# Redesigning a nanobody against Glutathione transferase, step by step

The target is Glutathione transferase from Patellogastropoda.

Target sequence: MVVYRLHYFDFAGRAEIARLLFHGAEREFDDVRYTEKEWAEFKPKTPFGVLPVLEIDGKMFGESHAIYNYLAKQFGFYGNNNLEQLEIDVVMSLMKEMEPFILEAFFETPDEKKKEELITRGFKENIPAYLRKNEKIMQDSGYFVGDKLSLADIAVYDLTNFFMRRDPNLMTPYPKLSASRKLIETYPGIAAYIKSRQK

Starting nanobody, numbered sequentially along the chain: QVQLQESGGGLVQAGGSLRLSCAASGTSLGIILRGWYRQAPGKEREFVAAITSRGKLYYADSVKGRFTISRDNAKNTVYLQMNSLKPEDTAVYYCAVRLGFGIYGPESQYWGQGTQVTVSS

Folding the sequences together gives this model.
Amino acid sequence: MVVYRLHYFDFAGRAEIARLLFHGAEREFDDVRYTEKEWAEFKPKTPFGVLPVLEIDGKMFGESHAIYNYLAKQFGFYGNNNLEQLEIDVVMSLMKEMEPFILEAFFETPDEKKKEELITRGFKENIPAYLRKNEKIMQDSGYFVGDKLSLADIAVYDLTNFFMRRDPNLMTPYPKLSASRKLIETYPGIAAYIKSRQK
Amino acid sequence: QVQLQESGGGLVQAGGSLRLSCAASGTSLGIILRGWYRQAPGKEREFVAAITSRGKLYYADSVKGRFTISRDNAKNTVYLQMNSLKPEDTAVYYCAVRLGFGIYGPESQYWGQGTQVTVSS
Repeated sequence: MVVYRLHYFDFAGRAEIARLLFHGAEREFDDVRYTEKEWAEFKPKTPFGVLPVLEIDGKMFGESHAIYNYLAKQFGFYGNNNLEQLEIDVVMSLMKEMEPFILEAFFETPDEKKKEELITRGFKENIPAYLRKNEKIMQDSGYFVGDKLSLADIAVYDLTNFFMRRDPNLMTPYPKLSASRKLIETYPGIAAYIKSRQK
Repeated sequence: QVQLQESGGGLVQAGGSLRLSCAASGTSLGIILRGWYRQAPGKEREFVAAITSRGKLYYADSVKGRFTISRDNAKNTVYLQMNSLKPEDTAVYYCAVRLGFGIYGPESQYWGQGTQVTVSS
């Protein structure tokens, strides 16, 4: 009944958590992926002139974290009660706290030598600190909260994918997070999506 | 297509000043960083100064206190005021922009053709 369209570019970026939420729910959506030229034509139609945009029955909404929260609630990936929602919010807040480091080290720093220094230090300090906190919170079940998949699991999976581009063995010291990543990668709708990306 | 139009280079005596300009056009993506880099003969290109879309400023240690980067958003232009110039500042100065499209995707930094700055003793 409800028609969903997710508008972004053809890479993970700020849309990937939303894509994983749709696929985890096995909910149909139009996964619209723009080239730069196509974006030039679409940009004036968007609420804020940026992507991602979630379109719900023709109405457009921006702001990636708001989109994540909406989809997680809609699909039952946001806990069964207020306490579980708090637990999910804690994981999401830890991820948001990493954003200034990610922005500076990976994207904004103009001097390539300094950028490399920031990234290298980040892999020794910022990233391990973040992963240790998440490993401590992670349950033996492989889910952060309750006994099923939630936004928290998907978000940490996506962020760790980003870091693993530089260090594929990053997760070796974190057995609970490693097990969680395997659960997510084999989750029915998500597994199918990951396989389709590899074509 | 992103196009960068640099101007303001030239020959100047040590201790003098120059002001470089770079106007950007032809992009639908947000510009997250505007900057200046330079390349002296026989050396690798090095960072000089940059300003982010949010107004954060970056300077190489070698130019701090002497160079000032600024922008005019209405003209889509970035400026580099270079004061107290030294012979070591002699280089081709390149304007560069980094686009938002490239934050999570392919490389998106674009370069001007460069403008020569020559500082004589």

All structures and binding outcomes below were computed by models; none was measured in a laboratory.

## Step 1: L29→Y / R98→W / F101→W

L29→Y/R98→W/F101→W was predicted to bind far worse than the starting design, which remained the best design so far. In that design, L29 in CDR1 packed against target F9 and E36, while F101 in CDR3 sat on target F9 and F11. R98, also in CDR3, formed a salt bridge with target E112 and used its side chain to hydrogen-bond the backbone of target F107 and T109. The model could not place the variant reliably, so its new contacts can't be read. Losing the positive charge at 98 may have contributed, but the three changes were not separated.

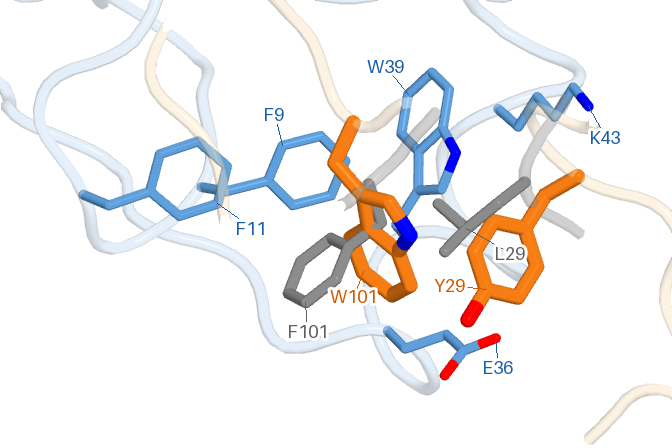
Close-up of the changes F101→W and L29→Y, laid onto the earlier design's position, with the old side chains in gray, the new ones in orange and target residues F9, F11, E36, W39 and K43 in blue. Each close-up shows one of several predicted models, with close polar atoms joined by dashes; the text goes by what most predictions agree on, which may be fewer bonds.

## Step 2: S28→G

S28→G was predicted to bind about as well as the best design so far, and it was not carried forward. S28, in CDR1, had packed on target A40 and made a hydrogen bond from its backbone to target K43. G28 kept no lasting contact with the target, and neighboring L29 lost its packing on target E36. Since these losses left the prediction level, the contacts made by S28 were probably worth little to the model.

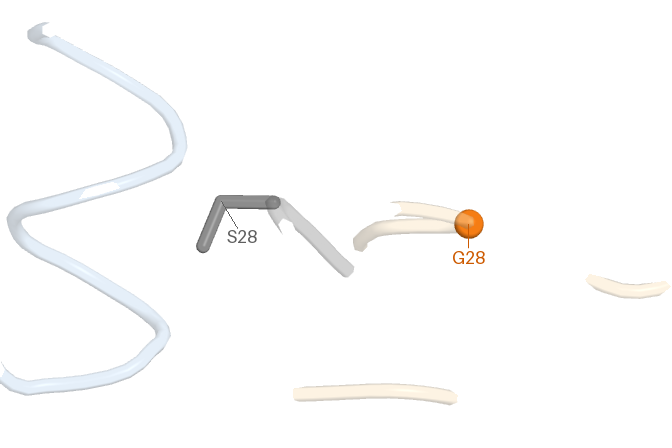
Close-up of the change S28→G, with the old binder laid onto the new position and no target residue close enough to be drawn.

## Step 3: A50→W

A50→W, a single change in CDR2, was expected to reduce affinity severely, so the best design so far stood. The small A50 had packed on target P110. With tryptophan there, the model found no dependable placement for the nanobody. The likely reason is size: a small side chain fitted against P110, and a very large one probably did not.

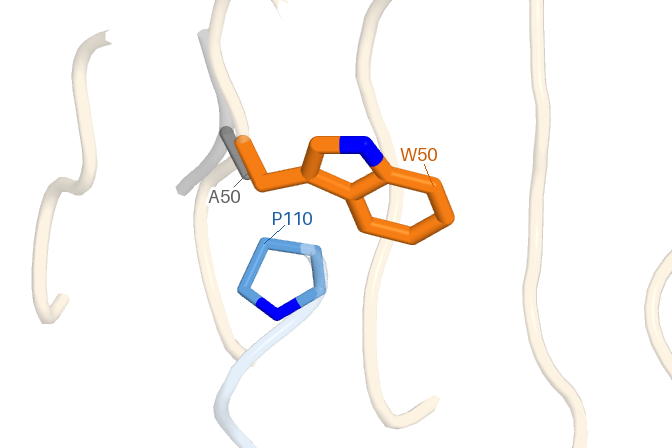
Close-up of the change A50→W, with target residue P110 drawn.

## Step 4: S28→P / L33→D / F101→Y

S28→P/L33→D/F101→Y came out level with the best design so far in predicted binding and was not kept. P28 lost the contacts S28 had made with target A40 and K43. L33, a CDR1 residue that had packed on target P110, became an aspartate that only grazed P110 and E108. Y101 still packed on target F9 but exchanged F11 for E36. Elsewhere, binder K56 lost its salt bridge with target E104, while binder Y58 gained a hydrogen bond to target E108. A negative charge near E108 would not be expected to help, so the gains at Y58 may have offset some of the cost.

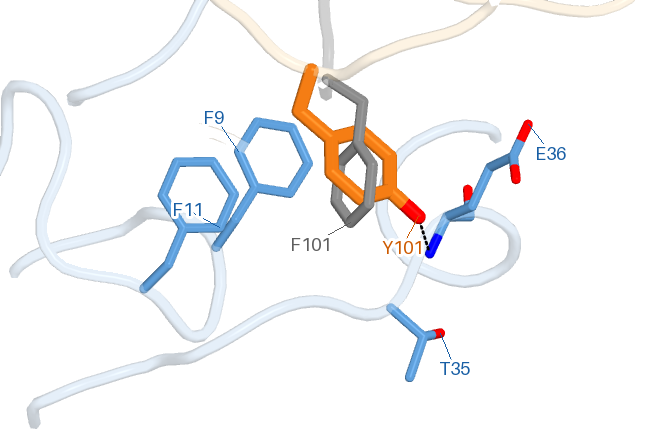
Close-up of the change F101→Y, with target residues F9, F11, T35 and E36 drawn.

## Step 5: T27→N / L29→R / F101→V

T27→N/L29→R/F101→V was predicted to bind worse, leaving the best design so far in place. T27 in CDR1 had only a slight contact with target E36, and N27 had no steady one. R29 gave up the packing on target F9 and merely brushed E36, despite their opposite charges. V101 kept target F11 but lost F9, plausibly because valine is smaller than phenylalanine. The whole nanobody also moved: S28 lost its contacts with target A40 and K43, and K56 lost its salt bridge with target E104. A new salt bridge between binder E44 and target K113 evidently did not make up for this in the model. No single change can be blamed.

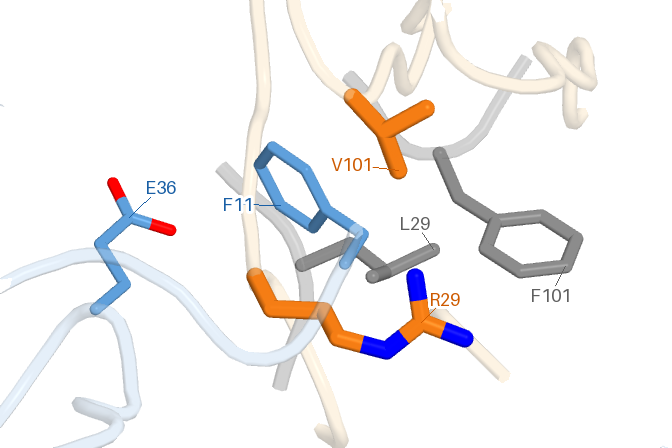
Close-up of the changes L29→R and F101→V, with the old binder laid onto the new position and target residues F11 and E36 drawn.

## Step 6: L33→Y / R98→Y

L33→Y/R98→Y was expected to reduce affinity, and it was dropped. Y33 kept the packing on target P110 and added E108. Y98, by contrast, had only a faint contact with target F107, where R98 had held a salt bridge with E112 and hydrogen bonds to the backbone of F107 and T109. Tyrosine carries no positive charge to pair with E112, which probably explains part of the drop, though the two changes were made together.

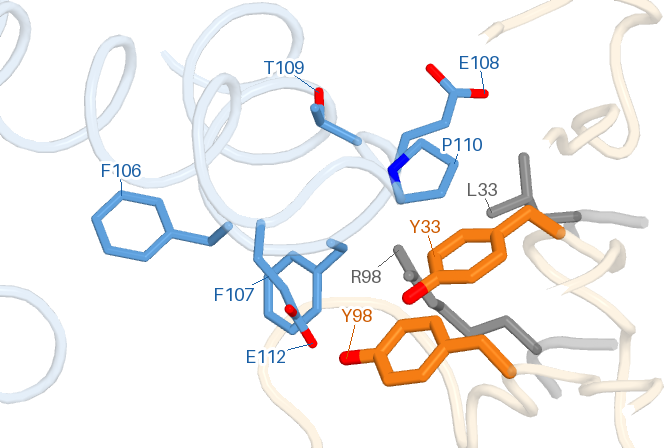
Close-up of the changes R98→Y and L33→Y, with target residues F106, F107, E108, T109, P110 and E112 drawn.

## Step 7: G30→I / Y104→D

For G30→I/Y104→D, the predicted binding was essentially unchanged, and the best design so far stayed as it was. G30, in CDR1, had no steady contact, whereas I30 packed on target V50. In CDR3, Y104 had packed on target G13 and R14; D104 made only light contact with F11, A12 and R165. Binder F101 also picked up target E36. The new packing by I30 and F101 may have balanced what was lost at 104.

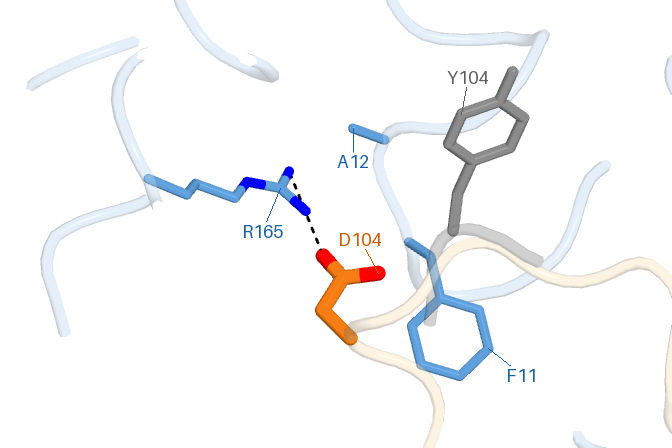
Close-up of the change Y104→D, with the old binder laid onto the new position and target residues F11, A12 and R165 drawn.

## Step 8: G102→T / I103→L

G102→T/I103→L was predicted to bind no better and no worse than the best design so far, and it was not adopted. Both residues lie in CDR3. T102 packed on target F107, which G102 had scarcely reached. L103 kept I103's packing on F107 and added target R14. Binder I32 also gained F107, but S28 lost its contacts with target A40 and K43. The contacts alone don't show why these gains failed to register.

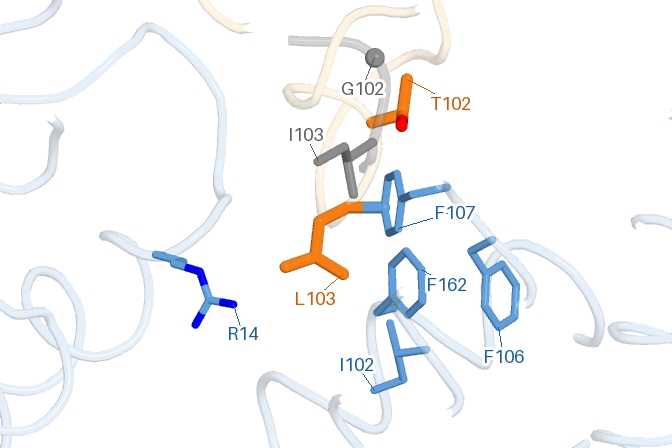
Close-up of the changes I103→L and G102→T, with the old binder laid onto the new position and target residues R14, I102, F106, F107 and F162 drawn.

## Step 9: T27→E / Y58→S

T27→E/Y58→S gave another prediction on a par with the best design so far, which was retained. E27 touched target E36 as lightly as T27 had, with two negative charges now close together. In CDR2, S58 still packed on target P110, as Y58 had. Binder I32 gained target F107 and L33 gained E108, while S28 again lost A40 and K43. Contact with P110 evidently did not require an aromatic ring at 58 in this model.

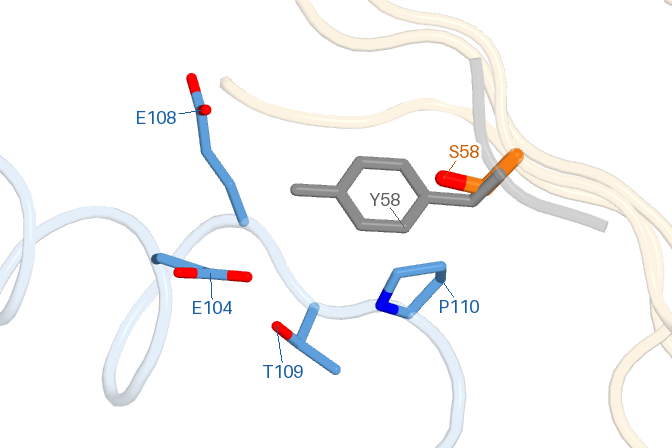
Close-up of the change Y58→S, with target residues E104, E108, T109 and P110 drawn.

## Step 10: Y58→Q / I103→L

Y58→Q/I103→L was predicted to bind better and became the best design so far. Q58 kept the packing on target P110 and added a side-chain hydrogen bond to the backbone of target E108. L103 reached well beyond I103's single partner, F107, packing also on target R14, E99, I102 and L103. Binder I32 gained F107 too. Broader nonpolar packing by L103 probably helped, but the share due to each change is unknown.

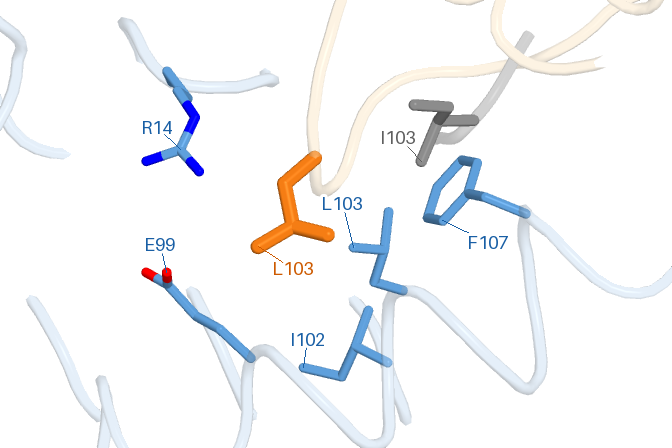
Close-up of the change I103→L, with the old binder laid onto the new position and target residues R14, E99, I102, L103 and F107 drawn.

## Step 11: G105→K

G105→K was expected to reduce affinity, so the design from step 10 was kept. G105, in CDR3, had lightly touched target F11, G13 and F107; K105 touched only F11, and the nanobody shifted. Binder S28 lost target A40 and its side-chain hydrogen bond to the backbone of E36, and binder R54 lost its packing on target L103. New contacts from T27, L29 and R98 did not compensate. A long, charged side chain probably suited this spot poorly.

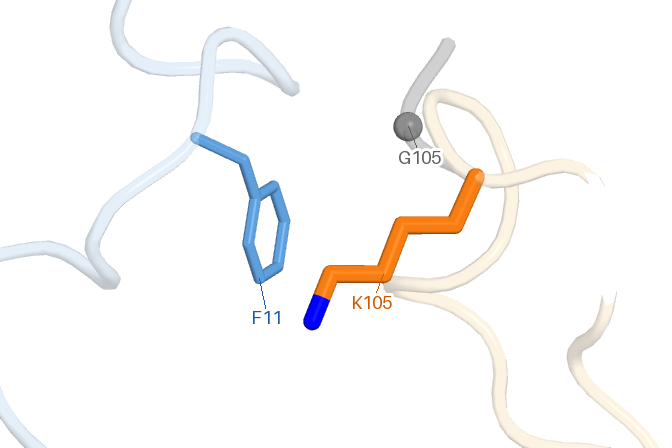
Close-up of the change G105→K, with the old binder laid onto the new position and target residue F11 drawn.

## Step 12: S53→G / F101→P

S53→G/F101→P was expected to enhance affinity and was carried forward as the best design so far. Residue 53, in CDR2, had no steady target contact before or after. P101 kept the packing on target F9 and F11 but lost the backbone hydrogen bond that F101 had made to target Y8. Binder S28 now hydrogen-bonded the side chain of target E36 rather than its backbone. These contacts don't clearly account for the improvement, and the two changes were not tested apart.

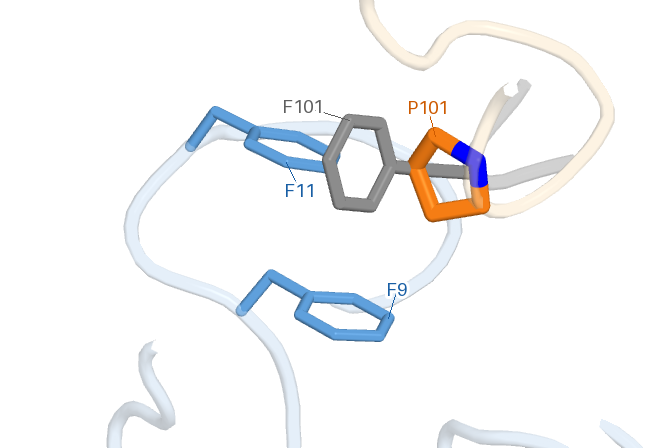
Close-up of the change F101→P, with target residues F9 and F11 drawn.

## Step 13: L103→Q

L103→Q, made alone, was predicted to bind far worse, so the best design so far was unchanged. Binder L103 had packed on target R14, E99, I102, L103 and F107. Q103 lost all of these and only skimmed target D10 and F11, while the nanobody shifted. Binder S28 and L29 lost target E36, and binder R54 lost target L103. The likely reason is polarity: glutamine is a poor substitute for leucine in a largely nonpolar contact.

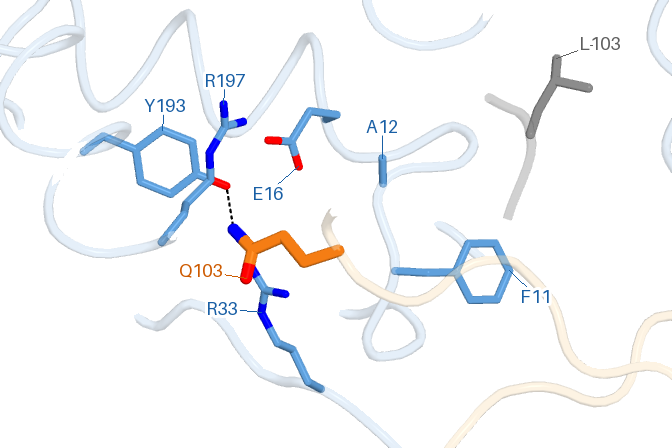
Close-up of the change L103→Q, with the old binder laid onto the new position and target residues F11, A12, E16, R33, Y193 and R197 drawn.

## Step 14: E107→T

E107→T, another single change, was predicted to bind better and became the best design so far. E107, near the end of CDR3, had packed on target F107 and formed a salt bridge with target K115. T107 kept the packing and lost the salt bridge. Judged by contacts alone, this would look like a loss, so they don't explain the gain.

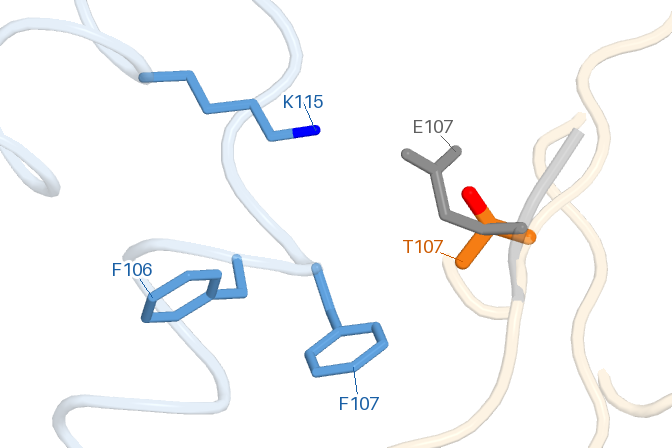
Close-up of the change E107→T, with target residues F106, F107 and K115 drawn.

## Step 15: R34→M / Q58→Y / L99→V

R34→M/Q58→Y/L99→V was predicted to bind better still, and it was kept. Y58 restored the starting residue: it packed on target P110 but gave up Q58's hydrogen bond to the backbone of E108. Positions 34, in CDR1, and 99, in CDR3, had no steady target contact before or after. Elsewhere, binder T27 gained a hydrogen bond to target E36, and R54 packed on E108. Those gains may have helped, but the three changes can't be ranked.

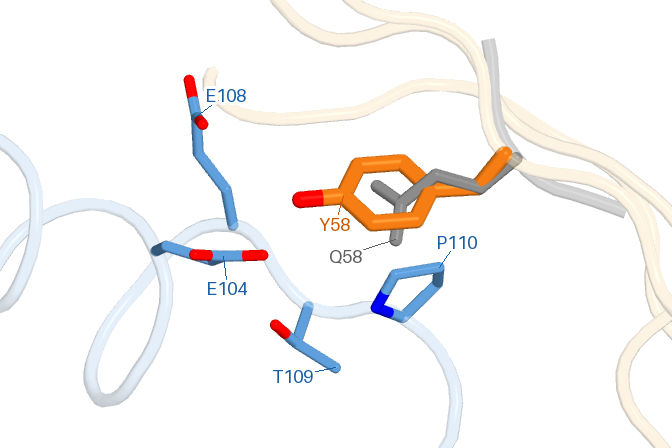
Close-up of the change Q58→Y, with target residues E104, E108, T109 and P110 drawn.

## The final design

The design from step 15 was the overall best, predicted to bind far better than the starting one. It differs by R34→M/S53→G/L99→V/F101→P/I103→L/E107→T.

Final sequence: QVQLQESGGGLVQAGGSLRLSCAASGTSLGIILMGWYRQAPGKEREFVAAITGRGKLYYADSVKGRFTISRDNAKNTVYLQMNSLKPEDTAVYYCAVRVGPGLYGPTSQYWGQGTQVTVSS

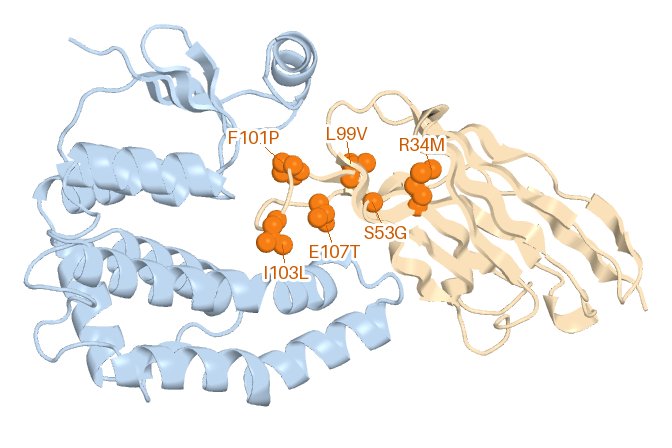
The whole final complex, with the target in pale blue, the binder in pale orange and the side chains that differ from the start shown as orange spheres.

## What this target wants from a binder

The clearest lesson concerns binder position 103. The predictions favor a nonpolar side chain there, especially leucine, packed among target R14, E99, I102, L103 and F107; glutamine alone was very costly. Position 50 should stay small against target P110, and position 105 is better left as glycine than changed to lysine.

This face of the target is rich in acidic residues. In the final model, binder R54, K56 and R98 pair with target E108, E104 and E112. Keeping arginine at 98 looks wise, since both variants without it were predicted to be worse, although other changes accompanied each. R54 and K56 were never replaced, so their importance is untested. Nor is every charge pair worth keeping: threonine at 107 was favored over a glutamate that paired with target K115.

Other positions call for more caution. Position 58 accepted tyrosine, glutamine and serine, all packing on P110. At 101, proline appeared in an improved design, tyrosine in a neutral one, and valine and tryptophan in poorer ones, always alongside other changes. Leucine at 29 is a sensible default, but its replacements were never tested alone. Overall, the predictions favor nonpolar packing at 103, positive charge facing the acidic residues, and no bulk at 50.